# Mutations in a nanobody directed at a helix-turn-helix protein

A lone tryptophan, set in a helix, marked one part of the site on this target, a helix-turn-helix protein from Nocardioidaceae. The rest of the site centred on another helix and the loop following it. All structures and binding outcomes described here were computed, and none was measured.

Target sequence, possibly a single domain: MTLRDRITSVPDGARDLAAARLRCEALKLLHQALEESGMSKTELAAKLGVRKSAVTQVFRGDGNVRVNTLADYLWALGRDADLSLAQRADIPEPLDRS

Starting nanobody: QVQLVESGGGLVQAGGSLRLSCAASGFTVSTKNMYWYRQAPGKEREWVAAIYAEDDDTEYADSVKGRFTISRDNAKNTVYLQMNSLKPEDTAVYYCYVFIGGAYWGQGTQVTVSA

Co-folded model of the target and the binder:
């Protein structure tokens, strides 16, 4: 039994893993787009109409942003993102579910 | 319907001053963060100054700190950029900018600083 199996066998464990993975991917896209754009966070904040501190918080946060926030950031950085569905592995049912 | 119109540009000698105005319509300037940008010939458009709606705090690019002042007159729905101690490198088209669910730019006003 793997560590992942143990995490996903507790209540909400599999859902929490899926959410964390998606937030991590959103952050990776944001960091990649910022690096490729050559923009400073100050320049990005001005283009988005927010303070630099708001931008810094997004980049240092956990990726839990609204979809439109992600869209605005990527637009300001000159990029788009595509979303696609991934096949999810089966999760063992808890033993006492019967 | 959101519209920004800049004015006040012109030719000035180095060390001189100009005040730019940005008249806004279709929204209330006091409710939005407002910005000035500039674009010199052959260069990318760059941020210059910000004034924030929440507290009227201001922020400036390093190249203009101490020389430029952004302000607004809410009764006239207008944003200003006071530019002092002008240098030839300040020569650019100056743009007013707001983000309201999308980017809105004015048409710009030319500032030329001669040596």
């Amino acid at each position: 039994m793997t560590l992942r199996d143990r995490i996903t066998s507790v209540p909400d464990g599999a859902r929490d893993l899926a959410a964390a993975r998606l937030r991590c991917e959103a952050l990776k896209l944001l960091h990649q787009a910022l690096e490729e754009s050559g923009m400073s966070k100050t320049e990005l904040a001005a283009k988005l109409g927010v303070r630099k501190s708001a931008v810094t918080q997004v980049f240092r946060g956990d990726g839990n942003v609204r979809v439109n926030t992600l869209a605005d950031y990527l637009w300001a950085l000159g990029r788009d993102a595509d979303l696609s569905l991934a096949q999810r592995a089966d999760i063992p049912e808890p033993l006492d579910r019967s | 319907q959101v519209q920004l119109v800049e004015s006040g540009g012109g030719l000035v000698q180095a060390g001189g001053s100009l005040r730019l105005s940005c008249a806004a319509s279709g929204f209330t300037v006091s409710t939005k963060n407002m910005y000035w940008y500039r674009q010199a010939p052959g260069k990318e458009r760059e941020w210059v100054a910000a004034i924030y709606a929440e507290d009227d705090d201001t922020e400036y690019a390093d190249s203009v700190k101490g020389r430029f002042t952004i302000s607004r007159d809410n009764a006239k729905n207008t944003v200003y950029l006071q530019m002092n101690s002008l240098k030839p490198e300040d020569t650019a088209v100056y743009y007013c900018y707001v983000f309201i669910g999308g980017a809105y730019w004015g048409q710009g006003t030319q500032v030329t600083v001669s040596a």

Residues were numbered sequentially along each chain, without an antibody numbering scheme. Every mutation was made in the nanobody, and each trial was built on and compared with the running best.

## Trial 1: Ala103→Pro

Ala103, in CDR3, rested against the target's Trp75. With proline there, predicted affinity increased, and the variant became the running best. Pro103 kept the same partner; its ring may have fitted the indole better or stiffened the loop.

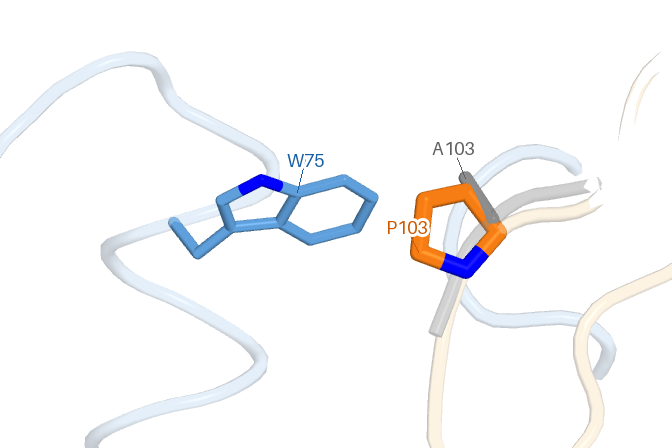
Ala103→Pro beside Trp75, with the old side chain in gray, the new one in orange and the target in blue. Only one of the repeated predictions is pictured each time, with dashes for its possible hydrogen bonds; the description keeps to bonds found in a majority of the models.

## Trial 2: Asn33→Asp

Asn33, in CDR1, hydrogen-bonded to the backbone of target Gly49. Aspartate made predicted binding much weaker, and no reliable complex emerged. The carboxylate probably could not replace the amide as a hydrogen-bond donor.

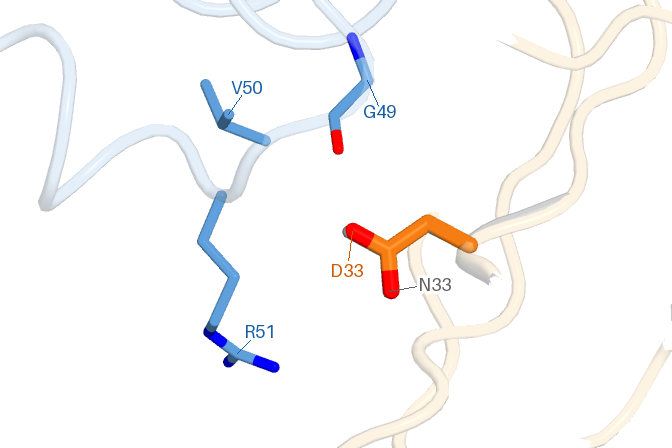
Asn33→Asp, superposed on the earlier pose near Gly49, Val50 and Arg51.

## Trial 3: Tyr52→Phe and Asp56→Gly

In CDR2, Tyr52 lay against target Arg51, while Asp56 had no persistent partner. Computed binding went up, and both mutations were carried forward. Phe52 still met Arg51 and Gly56 made no lasting contact, so the contacts neither explained the gain nor showed which mutation produced it.

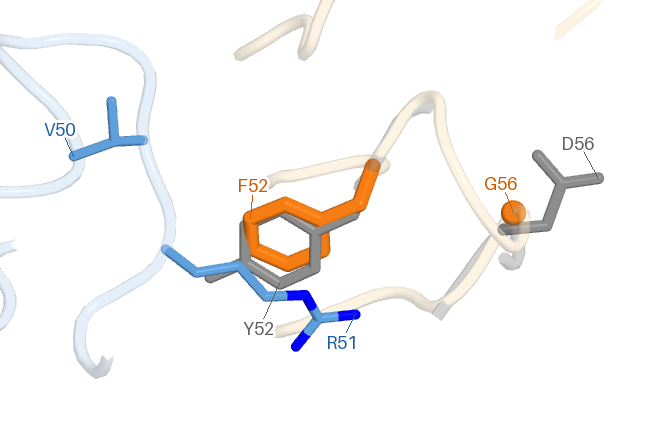
Tyr52→Phe and Asp56→Gly, with target Val50 and Arg51.

## Trial 4: Asn33→Glu and Phe99→Tyr

Asn33 touched and hydrogen-bonded to target Gly49, and Phe99 of CDR3 contacted Leu48, Asp72 and Trp75. The double mutant was far less likely to bind, by the model, and its placement was uncertain. Either the loss of the amide or the added hydroxyl could have been responsible.

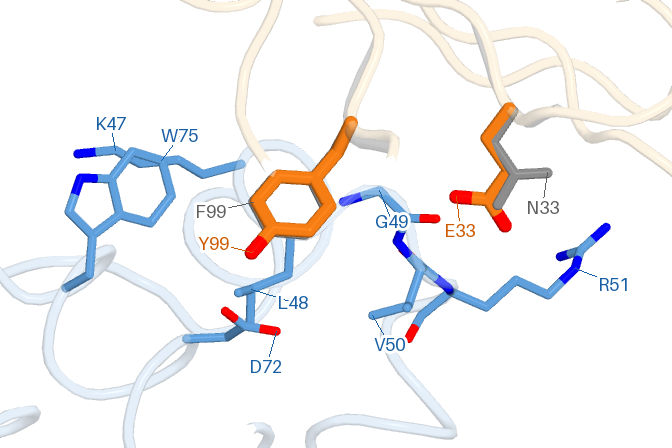
Asn33→Glu and Phe99→Tyr, superposed on the earlier pose near Leu48, Gly49, Asp72 and Trp75.

## Trial 5: Phe99→Trp

Here Phe99 alone was changed, at its contact with the target's Leu48, Asp72 and Trp75. Predicted affinity decreased sharply, leaving no dependable binding geometry. The larger indole may not have fitted the space that held a phenyl ring.

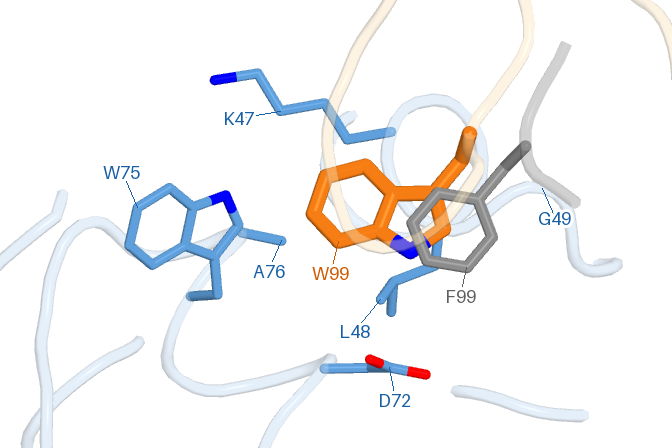
Phe99→Trp among target Leu48, Asp72 and Trp75.

## Trial 6: Tyr97→Glu

Tyr97, in CDR3, lay against target Lys47 and hydrogen-bonded to its backbone. Glutamate was predicted to be strongly deleterious, and the model could not settle on a complex. A possible charge pair with the lysine apparently did not make up for the ring and its hydroxyl.

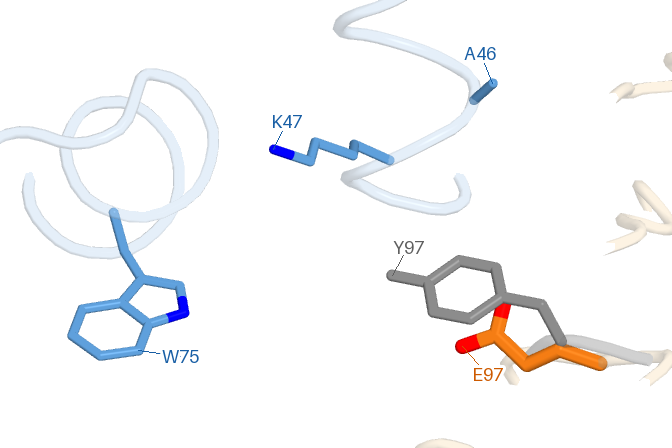
Tyr97→Glu near target Ala46, Lys47 and Trp75.

## Trial 7: Asn33→Thr and Asp55→Ser

Asn33 supplied the hydrogen bond to target Gly49, and Asp55 of CDR2 formed a salt bridge with Arg51. Computed binding went down steeply, with no trustworthy pose. Two polar interactions had been put at risk together, so their costs could not be separated.

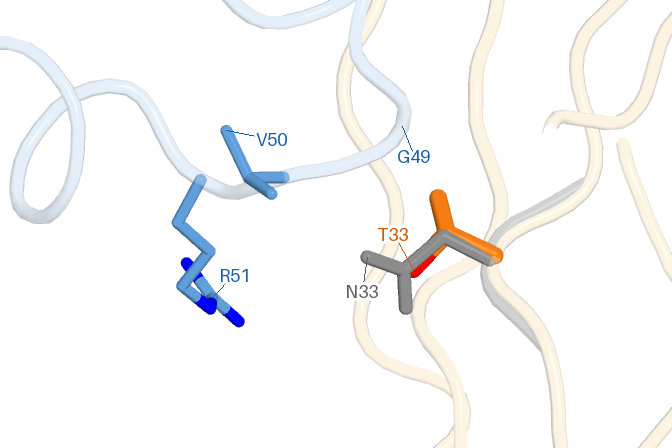
Asn33→Thr, superposed on the earlier pose near Gly49, Val50 and Arg51.

## Trial 8: Tyr97→Trp and Phe99→Ser

Tyr97 engaged target Lys47, while Phe99 covered Leu48, Asp72 and Trp75. Predicted binding was much weaker after the two swaps, and the nanobody could not be placed with confidence. Tryptophan lacked the hydroxyl and serine offered little nonpolar surface; either might have mattered.

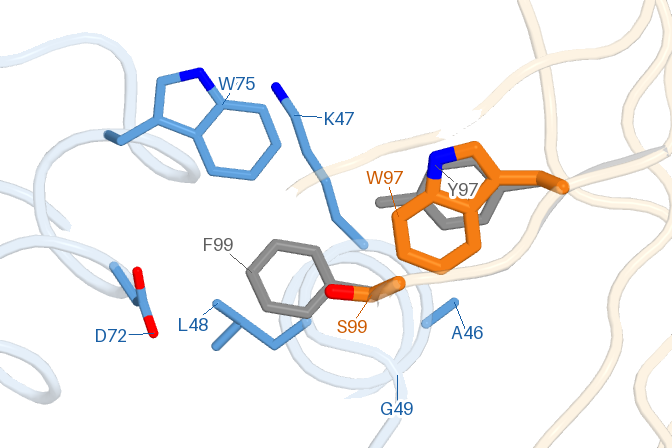
Tyr97→Trp and Phe99→Ser, superposed on the earlier pose near Lys47, Leu48 and Trp75.

## Trial 9: Tyr97→Met

Methionine replaced the tyrosine that leaned on target Lys47 and bonded to its backbone. Predicted affinity decreased greatly, and no well-defined complex formed. Together with the glutamate result, this suggested that a flexible chain, charged or nonpolar, could not stand in for the phenol.

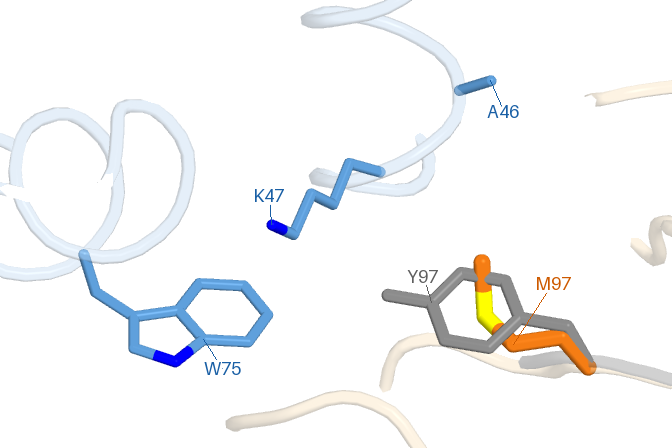
Tyr97→Met, superposed on the earlier pose near Ala46, Lys47 and Trp75.

## Trial 10: Phe99→Glu

Glutamate took the place of the ring that met target Leu48, Asp72 and Trp75. By the model, this variant was much less likely to bind and had no reliable orientation. A carboxylate probably suited neither the nonpolar patch nor the like charge of Asp72.

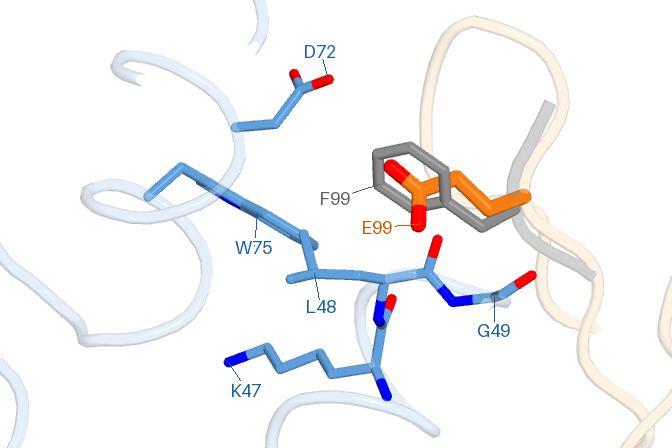
Phe99→Glu, superposed on the earlier pose near Leu48, Asp72 and Trp75.

## Trial 11: Tyr35→Trp

Tyr35, in CDR1, contacted target Ala46 and Gly49. Tryptophan was predicted to be neutral and was not retained. Trp35 also reached Val50, and the nanobody's framework Tyr37 gained a hydrogen bond to the Ala46 backbone, but these additions brought no evident advantage.

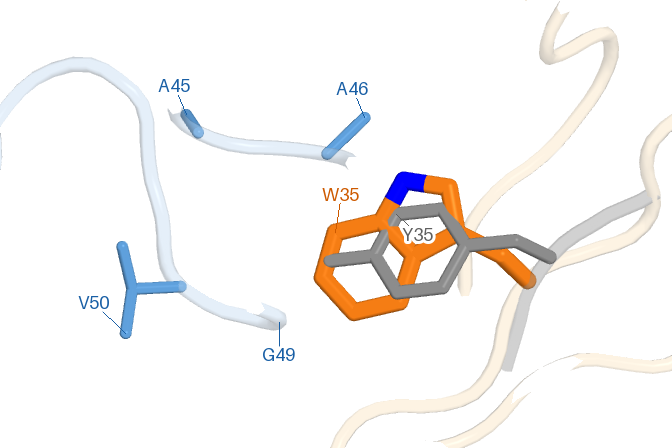
Tyr35→Trp beside target Ala46, Gly49 and Val50.

## Trial 12: Tyr35→Pro

The same tyrosine, over target Ala46 and Gly49, was changed to proline. Predicted binding was stronger, and this variant became the running best. Pro35 touched only Ala46, and the nanobody shifted on the target. Its Asn33 traded the Gly49 hydrogen bond for bonds to the backbones of Ala45 and Val50, while its framework Trp47 moved from Thr42 and Ala46 to Glu43. Removing a bulky ring may have allowed a seating that neither aromatic residue permitted.

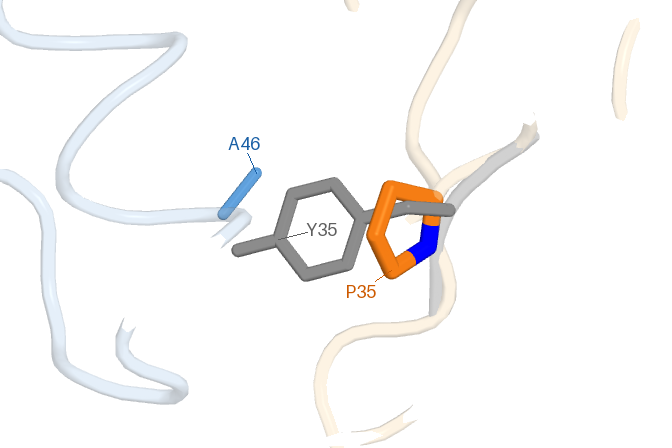
Tyr35→Pro beside target Ala46, with the earlier nanobody superposed on the new pose.

## Trial 13: Glu54→Asp

In the shifted pose, Glu54 of CDR2 lay against target Arg51 and formed a salt bridge with it. Computed binding was essentially unchanged with aspartate, so Glu54 stayed. Asp54 preserved both interactions, suggesting that either chain length could reach the arginine.

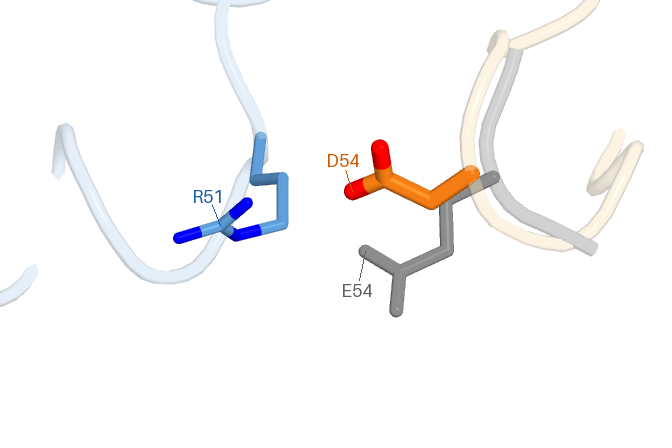
Glu54→Asp beside target Arg51.

## Trial 14: Tyr97→Gly and Phe99→Gly

Tyr97 still held target Lys47, and Phe99 now contacted Leu48 and Trp75. The paired glycines were predicted to be highly deleterious and yielded no credible complex. Removing both rings presumably stripped much of the CDR3 contact surface and may also have loosened the loop.

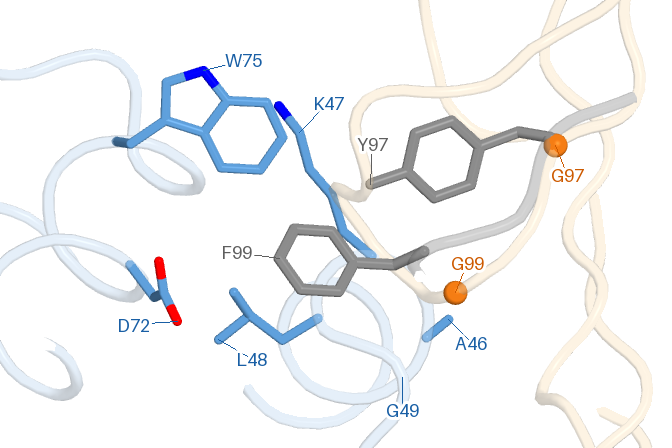
Tyr97→Gly and Phe99→Gly, superposed on the earlier pose near Lys47, Leu48 and Trp75.

## Trial 15: Pro103→Phe

Pro103 sat against the target's Trp75. With phenylalanine, predicted affinity decreased markedly. Phe103 still touched Trp75 and the nanobody's Asn33 gained contact with Ala46, but Phe99 lost its contact with the tryptophan. The new ring may have crowded Phe99 away, which the smaller alanine and proline had not done.

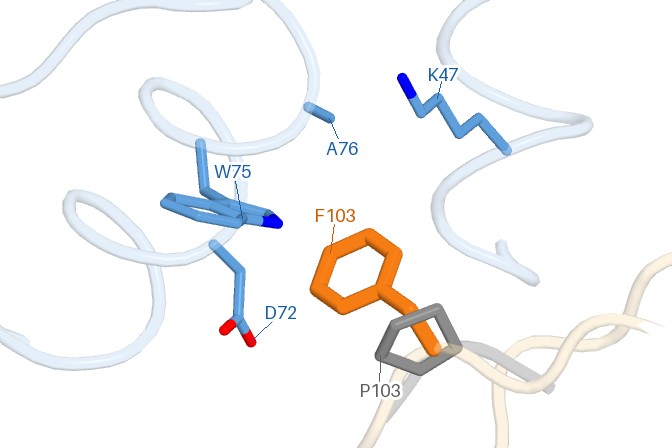
Pro103→Phe near target Lys47, Asp72, Trp75 and Ala76.

## Trial 16: Phe52→Tyr and Pro103→Glu

Phe52 now nestled among target Thr42, Ala45, Ala46 and Lys52, and Pro103 lay on Trp75. Computed binding went far down, and the pose became uncertain. Both mutations added polarity at packing contacts, but neither was tested alone, and tyrosine had been accommodated at position 52 in the starting pose.

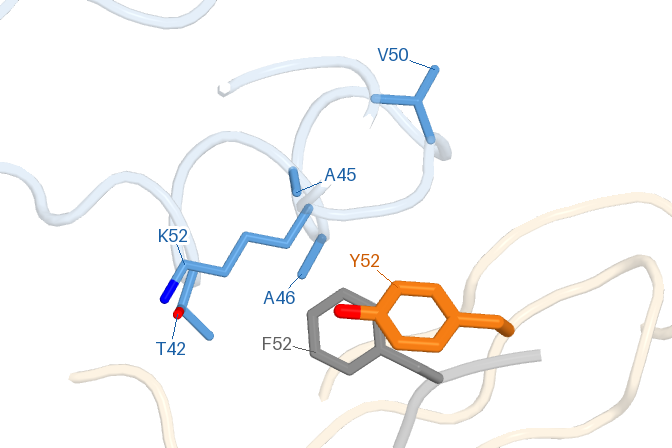
Phe52→Tyr among target Thr42, Ala45, Ala46 and Lys52.

## Trial 17: Glu59→Asp

Glu59, in CDR2, touched target Thr42 and formed a salt bridge with Lys52. Predicted affinity stayed about level, and the running best was kept. Asp59 maintained both contacts, and the nanobody's Trp47 regained Thr42. The preserved charge probably mattered more than chain length.

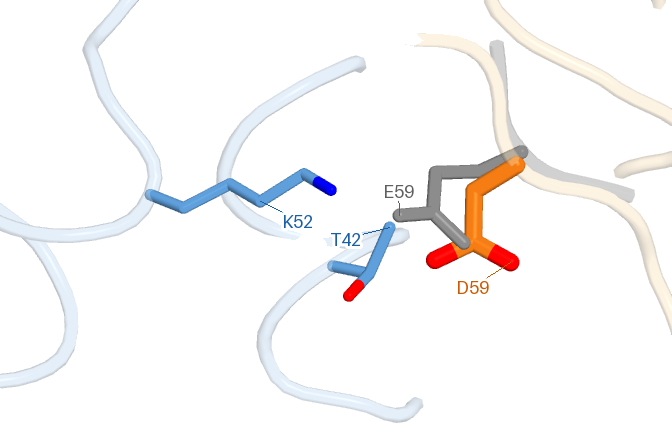
Glu59→Asp beside target Thr42 and Lys52.

## The final design

The best design overall came from trial 12 and carried Tyr35→Pro, Tyr52→Phe, Asp56→Gly and Ala103→Pro. Its predicted binding was much stronger than that of the starting nanobody, although the modelled interface was only moderately confident.

Final sequence: QVQLVESGGGLVQAGGSLRLSCAASGFTVSTKNMPWYRQAPGKEREWVAAIFAEDGDTEYADSVKGRFTISRDNAKNTVYLQMNSLKPEDTAVYYCYVFIGGPYWGQGTQVTVSA

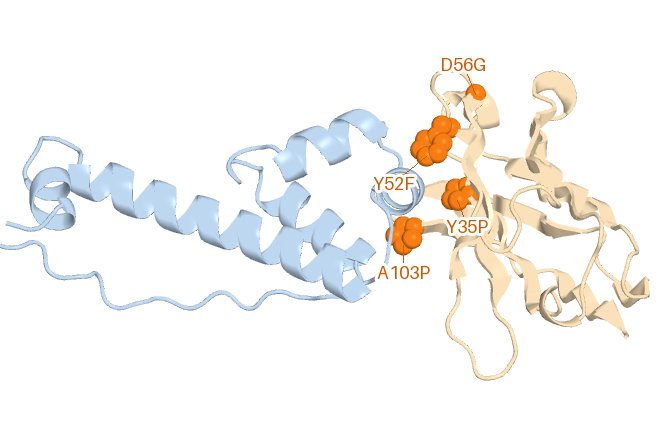
The whole final complex, with the target in pale blue, the nanobody in pale orange and the side chains that differ from the start as orange spheres.

## What the predictions favored

In CDR3, the predictions favored Tyr97 against target Lys47 and its backbone, Phe99 on Leu48 and Trp75, and a compact proline at 103 beside Trp75. In CDR1, they favored the amide of Asn33 for bonding to the target backbone, and proline over an aromatic residue at 35.

In CDR2, Phe52 covered the helix around target Ala45 and Ala46, though its benefit was never separated from that of Gly56. Acidic side chains matched the target's basic ones, with Glu54 at Arg51 and Asp57 and Glu59 at Lys52. Aspartate served about as well as glutamate at 54 and 59.

The changes to avoid, by the model, were aspartate at 33, glutamate or methionine at 97, tryptophan or glutamate at 99, and phenylalanine at 103. Every variant that replaced Asn33, Tyr97 or Phe99, alone or in combination, had much weaker predicted binding.